# Shaping a nanobody against L-dopachrome isomerase

The target was a bacterial L-dopachrome isomerase. Its binding site brought together the N-terminus, a short helix with its adjoining loop, and the C-terminal tail.

Target sequence: MPLINIRTSATEITDTNGFLKKVSSKIAELTSKPEIYVMATLEFDAPMLFGGSSEDCCYIEVKSIGGINPSRMSNDLCMLINESLGVQKERIYINFEDIQAKNWGYNATTFG

Starting nanobody (VHH): EVQLVESGGRLVRTGGSLRLSCAASGLTGKHVFMSWFRQAPGKEREVVADILVSNGITWHADFVKGRFTISRDNAKNTVYLQMNSLKPEDTAVYYCARGDVLSDSYPDHWGQGTQVTVSS

Computed backbone of the complex, before any changes:
């Protein structure tokens, strides 16, 4: 139930599983949620434009039932993306969404 | 009213095995999970393993994967940590903890801890 979706135009990711493990662990830490409920996704080599430029950029969605601190999470996620993918922090968008438990489906039911 | 009591910590040799137990009471909630944490001297507490109370799905930290196994006895409301191939680096106070995924706090209850010491 923390969910992080990452889309980037960066093309060279040498260890996608290792990257996703780092992201999953980081999200569990940042949200104070058990990692057992964390889902992390990655789409790379995507056609993207930001500010009219095709230089590498990244779009991130973070959804959770509580545990969202946008300022801290934005800082830490930008550092992780820059270190792992080489995307500059000023070319990273992050959207944070706090979801009500009743609107989060899991195991053929909801968390509500 | 949630109460967690760990037991089973002791001195063991490198390569040895040990099973920790956590007797739990007052576990109510739709999405309750139990965890083992550890804290080595001078280090922060770190999560070792989780188990979902409702369906028994488990998670283990990479540094213990293949060596430690969390499990639960549904009838006894007891959670175990089976620790195999113990290393001196596993020396720590081990804590049983309870959480609910809907809470803003994780974990929201702690046991008192049990000392595990692994000697060479």
């Amino acid at each position: 139930m923390p969910l992080i979706n990452i889309r980037t135009s960066a093309t060279e990711i040498t260890d996608t599983n290792g990257f996703l493990k780092k992201v999953s662990s980081k999200i569990a830490e940042l949200t104070s949620k058990p990692e057992i409920y964390v889902m992390a996704t990655l789409e790379f080599d995507a056609p993207m434009l930001f500010g009219g430029s095709s230089e590498d950029c990244c779009y991130i969605e973070v959804k959770s039932i509580g545990g969202i601190n946008p300022s801290r999470m934005s800082n830490d996620l930008c550092m992780l993306i820059n270190e792992s993918l080489g995307v500059q922090k000023e070319r990273i968008y992050i959207n944070f969404e706090d979801i009500q438990a009743k609107n989060w489906g899991y195991n053929a039911t909801t968390f509500g | 009213e949630v109460q967690l009591v760990e037991s089973g910590g002791r001195l063991v040799r490198t390569g040895g095995s040990l099973r920790l137990s956590c007797a739990a009471s007052g576990l109510t909630g739709k999405h309750v999970f139990m965890s083992w944490f550890r804290q080595a001297p001078g280090k922060e507490r770190e999560v070792v393993a989780d188990i979902l109370v409702s369906n028994g799905i488990t998670w283990h930290a990479d540094f213990v994967k293949g060596r430690f196994t969390i499990s639960r006895d549904n009838a006894k409301n007891t959670v175990y940590l089976q620790m195999n191939s113990l290393k001196p680096e596993d020396t720590a106070v081990y804590y049983c903890a309870r959480g609910d995924v809907l809470s803003d706090s994780y974990p929201d209850h702690w046991g008192q801890g049990t000392q595990v010491t692994v000697s060479s």

All structures and binding effects here were computed, so they are plausible estimates rather than measurements. Numbering runs sequentially along each chain, without an antibody scheme, and mutations always belong to the binder.

At the start, K30 and H31 in the binder's CDR1 loop met the target's tail, while its F33 lay against target P34. In CDR2, L52, I57 and W59 covered the target's helical E35, I36 and Y37. In CDR3, V101 sat among target M1, Y37 and F111, and Y106 rested on the target's S32–P34 loop. This was the first working design.

## Step 1: W59P + Y106L

Binder W59 had covered target E35 and I36, and binder Y106 had lain along target S32, K33 and P34. Replacing both ranked far lower than the working design, with no reliable pose. Two broad aromatic surfaces were probably missed, and proline may also have distorted the strand.

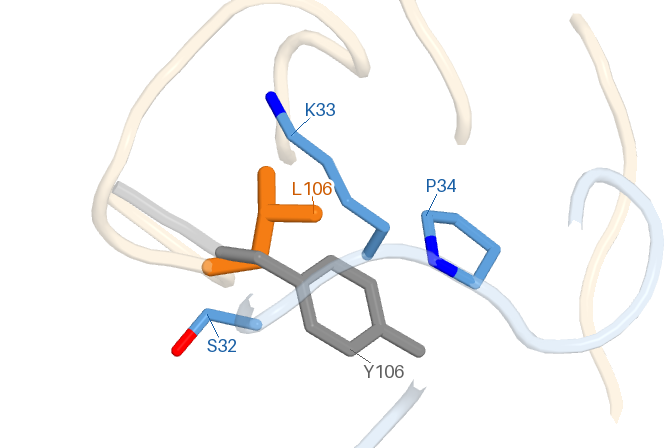
Y106L beside target S32, K33 and P34, with the old side chain gray, the new one orange and target residues blue. Throughout, dashed lines are the polar contacts of just the one model drawn; the discussion ignores those that don't recur across predictions.

## Step 2: L52P + D104I + Y106F

Binder L52 had touched target I36 and Y37, binder D104 had no stable partner, and binder Y106 had lined the target's S32–P34 loop. The variant scored far below the working design. Its placement was uncertain; proline disturbing CDR2 was one plausible cause among the three mutations.

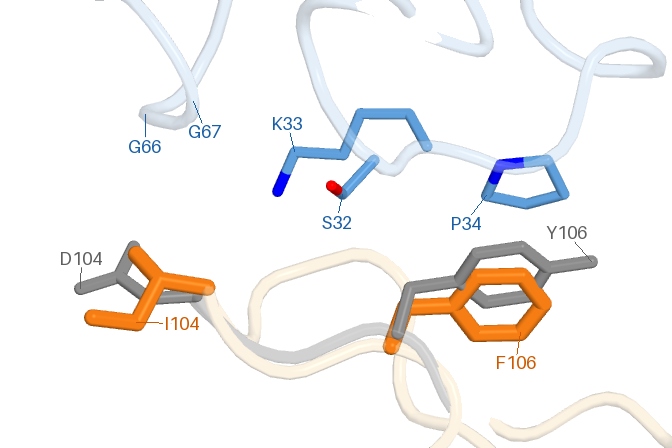
Y106F and D104I with target S32, K33, P34, G66 and G67.

## Step 3: I57T + L102R + Y106R

Binder I57 had met target I36, binder L102 had grazed target I65, A101 and F111, and binder Y106 had covered target S32–P34. These mutations were predicted to diminish binding. No dependable pose emerged, but two arginines may have been ill suited to nonpolar surfaces near the target's positively charged K33.

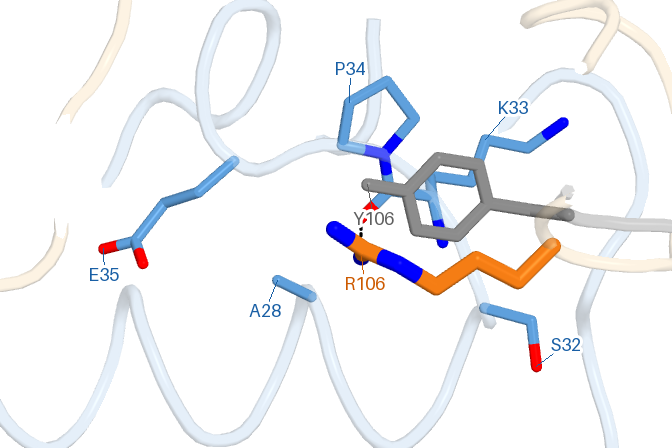
Y106R with target A28, S32, K33, P34 and E35.

## Step 4: F33M + V101H

Binder F33 had rested on target P34. Binder V101 had contacted target M1, Y37 and F111, its backbone hydrogen-bonding to target K33. The pair was expected to reduce affinity sharply, and the complex could not be modelled reliably. Methionine gave up a flat ring, while polar histidine perhaps fitted the hydrophobic cluster poorly.

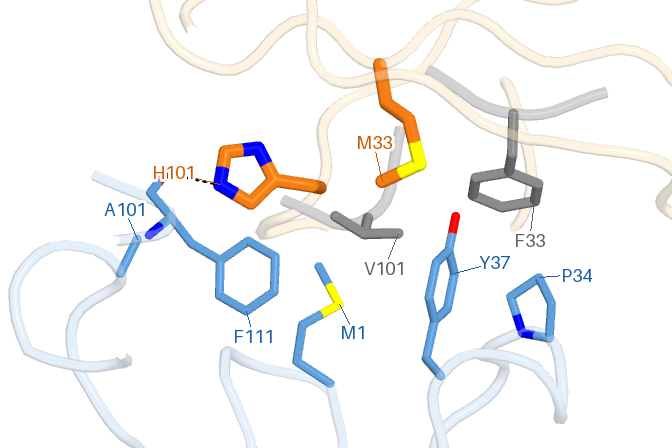
V101H and F33M with target M1, P34, Y37 and F111.

## Step 5: H31F + S54D

Binder H31 had leaned on target F111 and hydrogen-bonded to its backbone; binder S54 had no lasting contact. The variant ranked about level with the working design and was not adopted. The new phenylalanine touched target T110 and F111, and the aspartate stayed unengaged. Added packing may have offset the lost hydrogen bond.

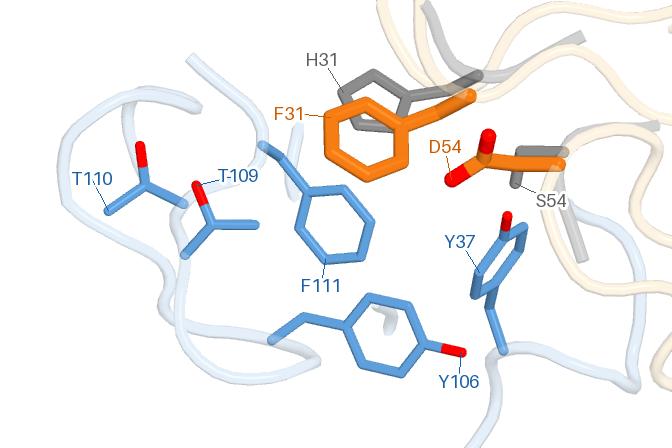
H31F and S54D with target Y37, Y106, T109, T110 and F111.

## Step 6: L52M + W59M + Y106F

Binder L52 and W59 had held the target's helix, and binder Y106 the adjoining loop. This combination scored below the working design.

In a shifted pose, binder M52 reached target F111, binder M59 met target I36, Y37 and Y106, and binder F106 kept the loop contacts. New hydrogen bonds formed elsewhere, but binder K30 and H31 released the tail, which may have outweighed them.

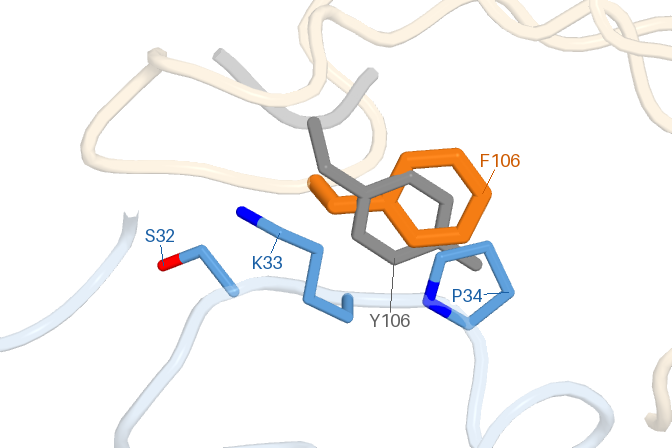
Y106F with target S32, K33 and P34.

## Step 7: F33N + L102I + Y106T

Binder F33 and Y106 had both contacted target P34, while binder L102 had skimmed target I65, A101 and F111. A steep drop in binding was predicted, with no trustworthy pose. Aromatic faces pack well against proline, so exchanging both for small polar groups was a likely cause.

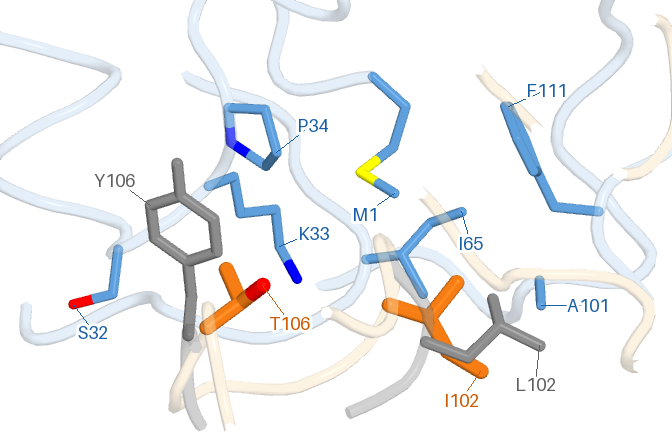
L102I and Y106T with target S32, K33, P34, I65 and F111.

## Step 8: N55R + L102I

Binder N55 had only brushed target Y106, as binder L102 had target I65, A101 and F111. The variant ranked lower. Isoleucine settled against target I65 and F111, but arginine merely grazed target N107, and binder L52 lost target I36. Looser contact with the helix possibly cost more than the isoleucine gained.

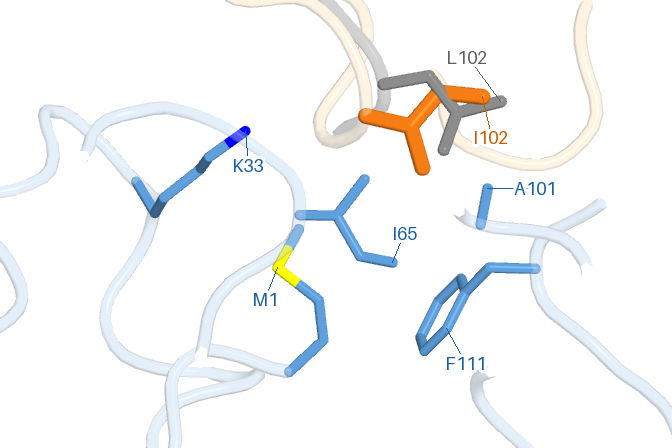
L102I with target M1, K33, I65, A101 and F111.

## Step 9: K30N + L52F

Binder K30 had hydrogen-bonded to the backbone of target G112, and binder L52 had touched target I36 and Y37. Together the mutations were expected to reduce affinity. The pose moved, placing binder F52 against target M1, Y37 and F111, while CDR1 lost its hydrogen bonds to the tail. Asparagine was perhaps too short, and phenylalanine too bulky for the original seat.

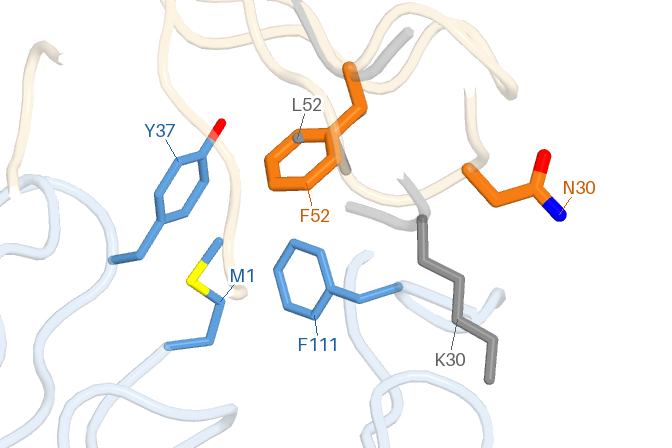
L52F and K30N with target M1, Y37 and F111, the old binder superimposed on the new pose.

## Step 10: W59N + L102I

Binder W59 had spanned target E35 and I36; binder L102 had lightly touched target I65, A101 and F111. The result scored far below the working design and could not be placed confidently. Because L102I had accompanied a milder loss in step 8, suspicion fell on removing tryptophan's large surface.

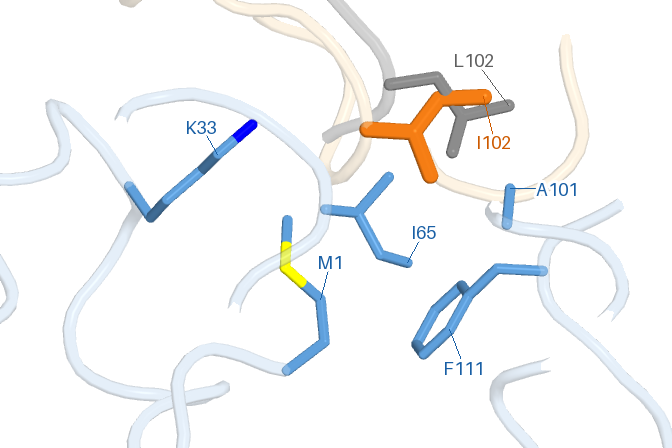
L102I among target M1, K33, I65, A101 and F111.

## Step 11: F33Y + V101P

Binder F33 had faced target P34, and binder V101 had occupied the target's M1, Y37 and F111 cluster. This pair was predicted to boost binding, and the variant became the working design.

Both positions kept their contacts, including the backbone hydrogen bond to target K33. Binder K30 gained a hydrogen bond to target T109, and binder H31 exchanged its bond to target F111 for one between its own backbone and target Y37. Proline may have stiffened CDR3 favorably, although tyrosine's contribution could not be separated.

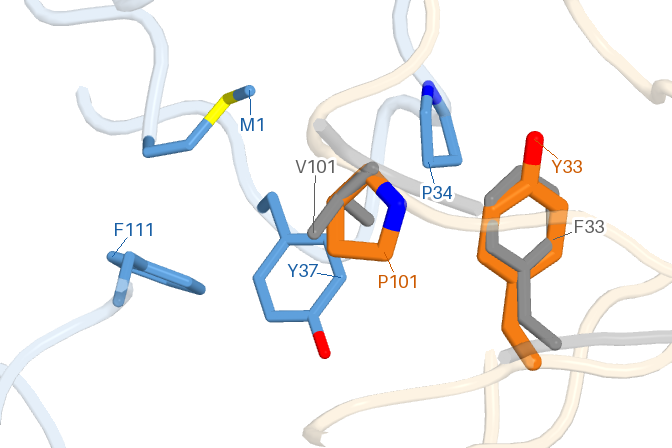
V101P and F33Y with target M1, P34, Y37 and F111.

## Step 12: K30R + H31F

Binder K30 had bonded to target T109 and the backbone of T110 and G112. Binder H31 had packed against target Y106 and F111, with hydrogen bonds to target Y37 and T110. The variant scored above the working design and replaced it.

Arginine kept the bonds to the tail's backbone but not to target T109. Phenylalanine kept the aromatic packing and the backbone bond to target Y37. Contacts were lost overall, so they did not explain the gain. H31F had appeared in the neutral step 5, suggesting that arginine or the altered surroundings mattered.

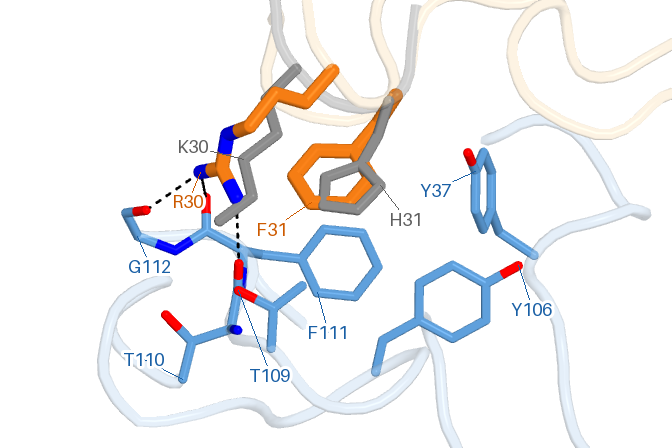
H31F and K30R with target Y37, Y106 and T109–G112.

## Step 13: L102S + P107L

Binder L102 now rested against target I65 and F111, whereas binder P107 had no regular partner. Mutating both ranked far lower. Serine retained only target F111, and binder P101 lost its backbone bond to target K33. Reduced hydrophobic cover, a loop loosened by losing proline, or both could have been responsible.

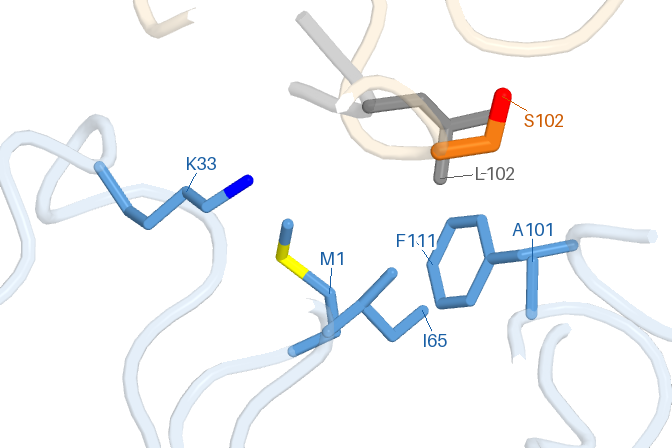
L102S with target M1, K33, I65, A101 and F111.

## Step 14: D50V + L52Y

Binder D50 had contacted target I36, and binder L52 both target I36 and Y37. Affinity was expected to fall greatly, and no convincing pose was found. Tyrosine may have crowded the helix, echoing phenylalanine in step 9, though valine could also have contributed.

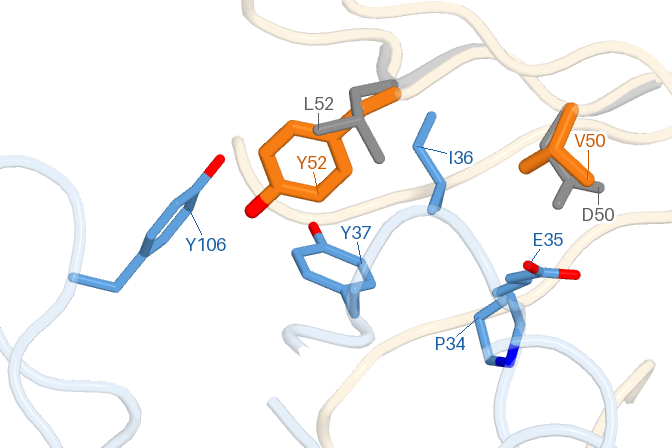
L52Y and D50V, overlaid on the earlier pose, with target P34–Y37 and Y106.

## Step 15: I57R + L102I + P107A

Binder I57 had leaned on target I36 and binder L102 on target I65 and F111; binder P107 had no persistent contact. The variant ranked higher, and all three mutations entered the working design.

Isoleucine kept leucine's partners, arginine only skimmed target I36, and alanine remained unengaged. Binder W59 gained a hydrogen bond to target E35, and binder P101 regained target F111, although binder D50 left target I36 and binder Y106 left target S32. The benefit plausibly came from this resettling, with no single mutation clearly responsible.

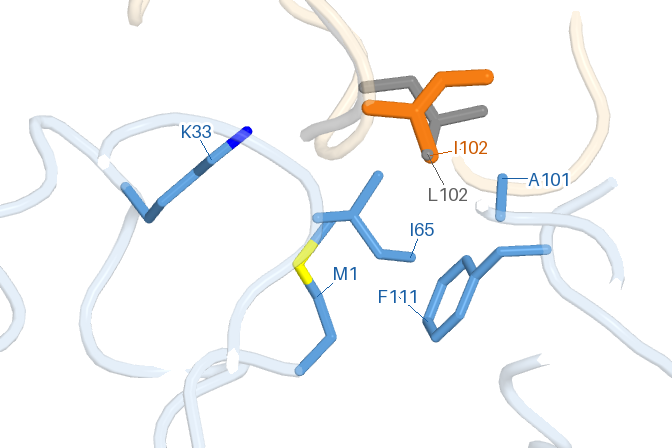
L102I beside target M1, K33, I65, A101 and F111.

## Step 16: F31V + Y106L

Binder F31 had engaged target Y37, Y106 and F111, while the binder's own Y106 had covered target K33 and P34. The mutations were predicted to diminish binding severely. Leucine still lined the loop, but valine made no stable contact, and binder R30 and W59 lost their hydrogen bonds. The ring at binder position 31 probably helped hold CDR1 against the tail.

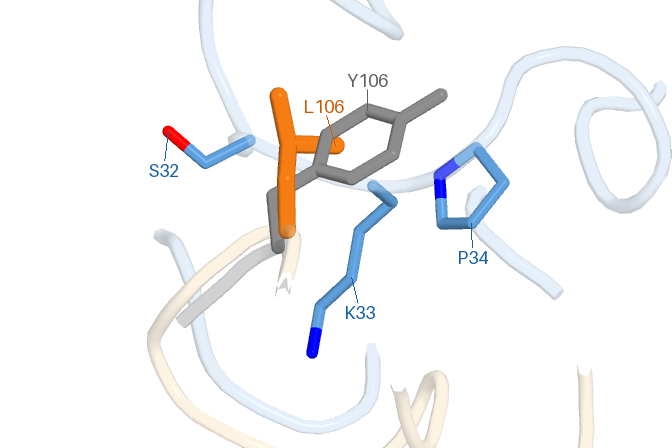
Y106L with target S32, K33 and P34.

## Step 17: F31Y + P101Y

Binder F31 had lain against target Y106 and F111, and binder P101 against target M1, Y37 and F111. The double tyrosine variant scored far below the working design. The new residues hydrogen-bonded to the backbone of target T110 and P34, respectively. However, binder Y31 lacked the contacts with target Y37 and Y106, and binder positions 101 and 102 both lost target F111. Extra bulk seemingly disrupted the hydrophobic fit.

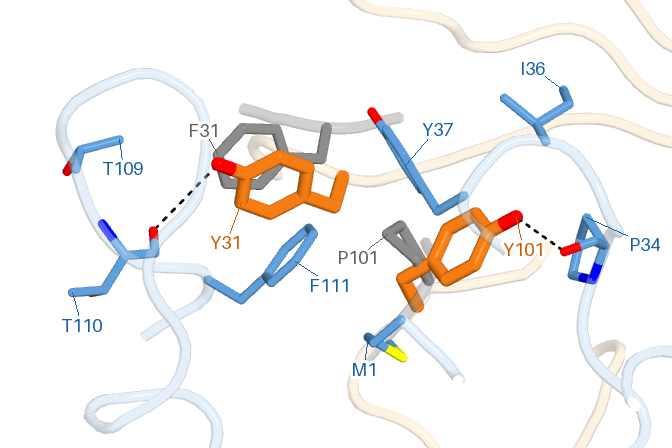
P101Y and F31Y with target M1, P34, Y37, T110 and F111.

## Step 18: L52I + W59Y

Binder L52 had touched target I36 and Y37; binder W59 had covered target E35 and I36 and hydrogen-bonded to the glutamate. The exchanges were expected to reduce affinity. All packing partners remained, but the hydrogen bond disappeared, suggesting that tyrosine's hydroxyl could not stand in for the indole NH. Isoleucine's different branching may also have mattered.

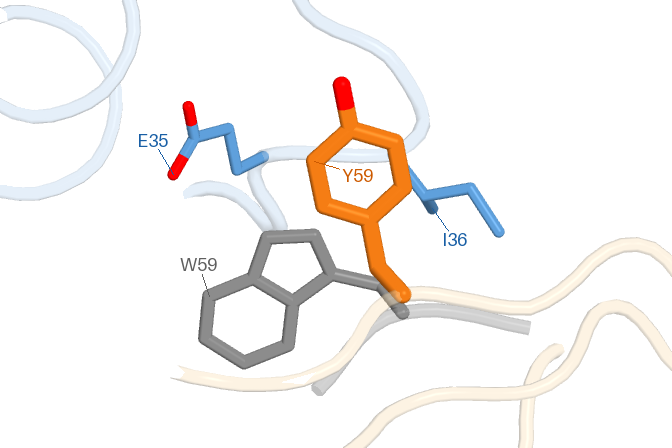
W59Y with target E35 and I36.

## Step 19: T58M + P101W

Binder T58 had grazed target I36, and binder P101 had nestled among target M1, Y37 and F111. This variant ranked far lower. Both new residues kept those partners, yet binder F31 lost target Y37 and Y106. The large tryptophan probably displaced neighboring CDR1.

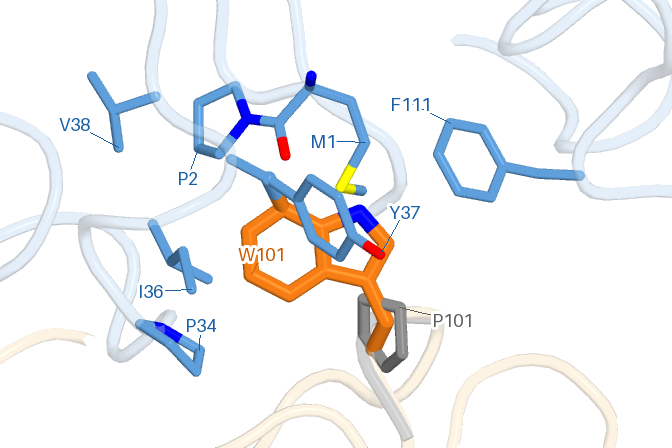
P101W with target M1, P34, I36, Y37 and F111.

## The final design and what the target favored

The best design came from step 15 and ranked far higher than the start, with a confidently predicted interface. It carried K30R + H31F + F33Y + I57R + V101P + L102I + P107A.

Final sequence: EVQLVESGGRLVRTGGSLRLSCAASGLTGRFVYMSWFRQAPGKEREVVADILVSNGRTWHADFVKGRFTISRDNAKNTVYLQMNSLKPEDTAVYYCARGDPISDSYADHWGQGTQVTVSS

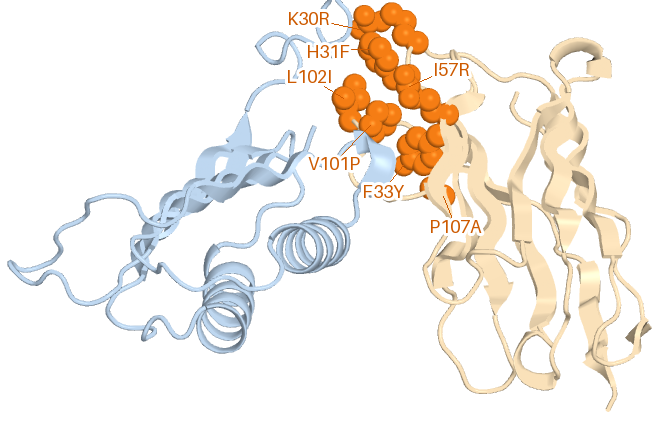
The final complex, with the target pale blue, the binder pale orange and side chains differing from the start as orange spheres.

Since mutations always came in groups, preferences at single positions remained inferences. In CDR1, the predictions favored a long hydrogen-bond donor such as R30 for the backbone of the target's tail, and a ring such as F31 against target Y106 and F111. They favored aromatic residues at binder positions 33 and 106 around target P34. On the helix, they preferred binder L52 against target I36 and Y37, and binder W59 for both packing and a hydrogen bond to target E35. In CDR3, they favored compact, nonpolar P101 among target M1, Y37 and F111, followed by aliphatic I102 against target I65 and F111, with the backbone of binder P101 and S103 bonding to target K33.

The predictions argued against bulky aromatics at binder positions 52 and 101, proline at 52 or 59, and small polar replacements at 33, 59, 102 or 106. They favored holding helix, loop and tail together: new contacts in one place generally did not make up for loosening another.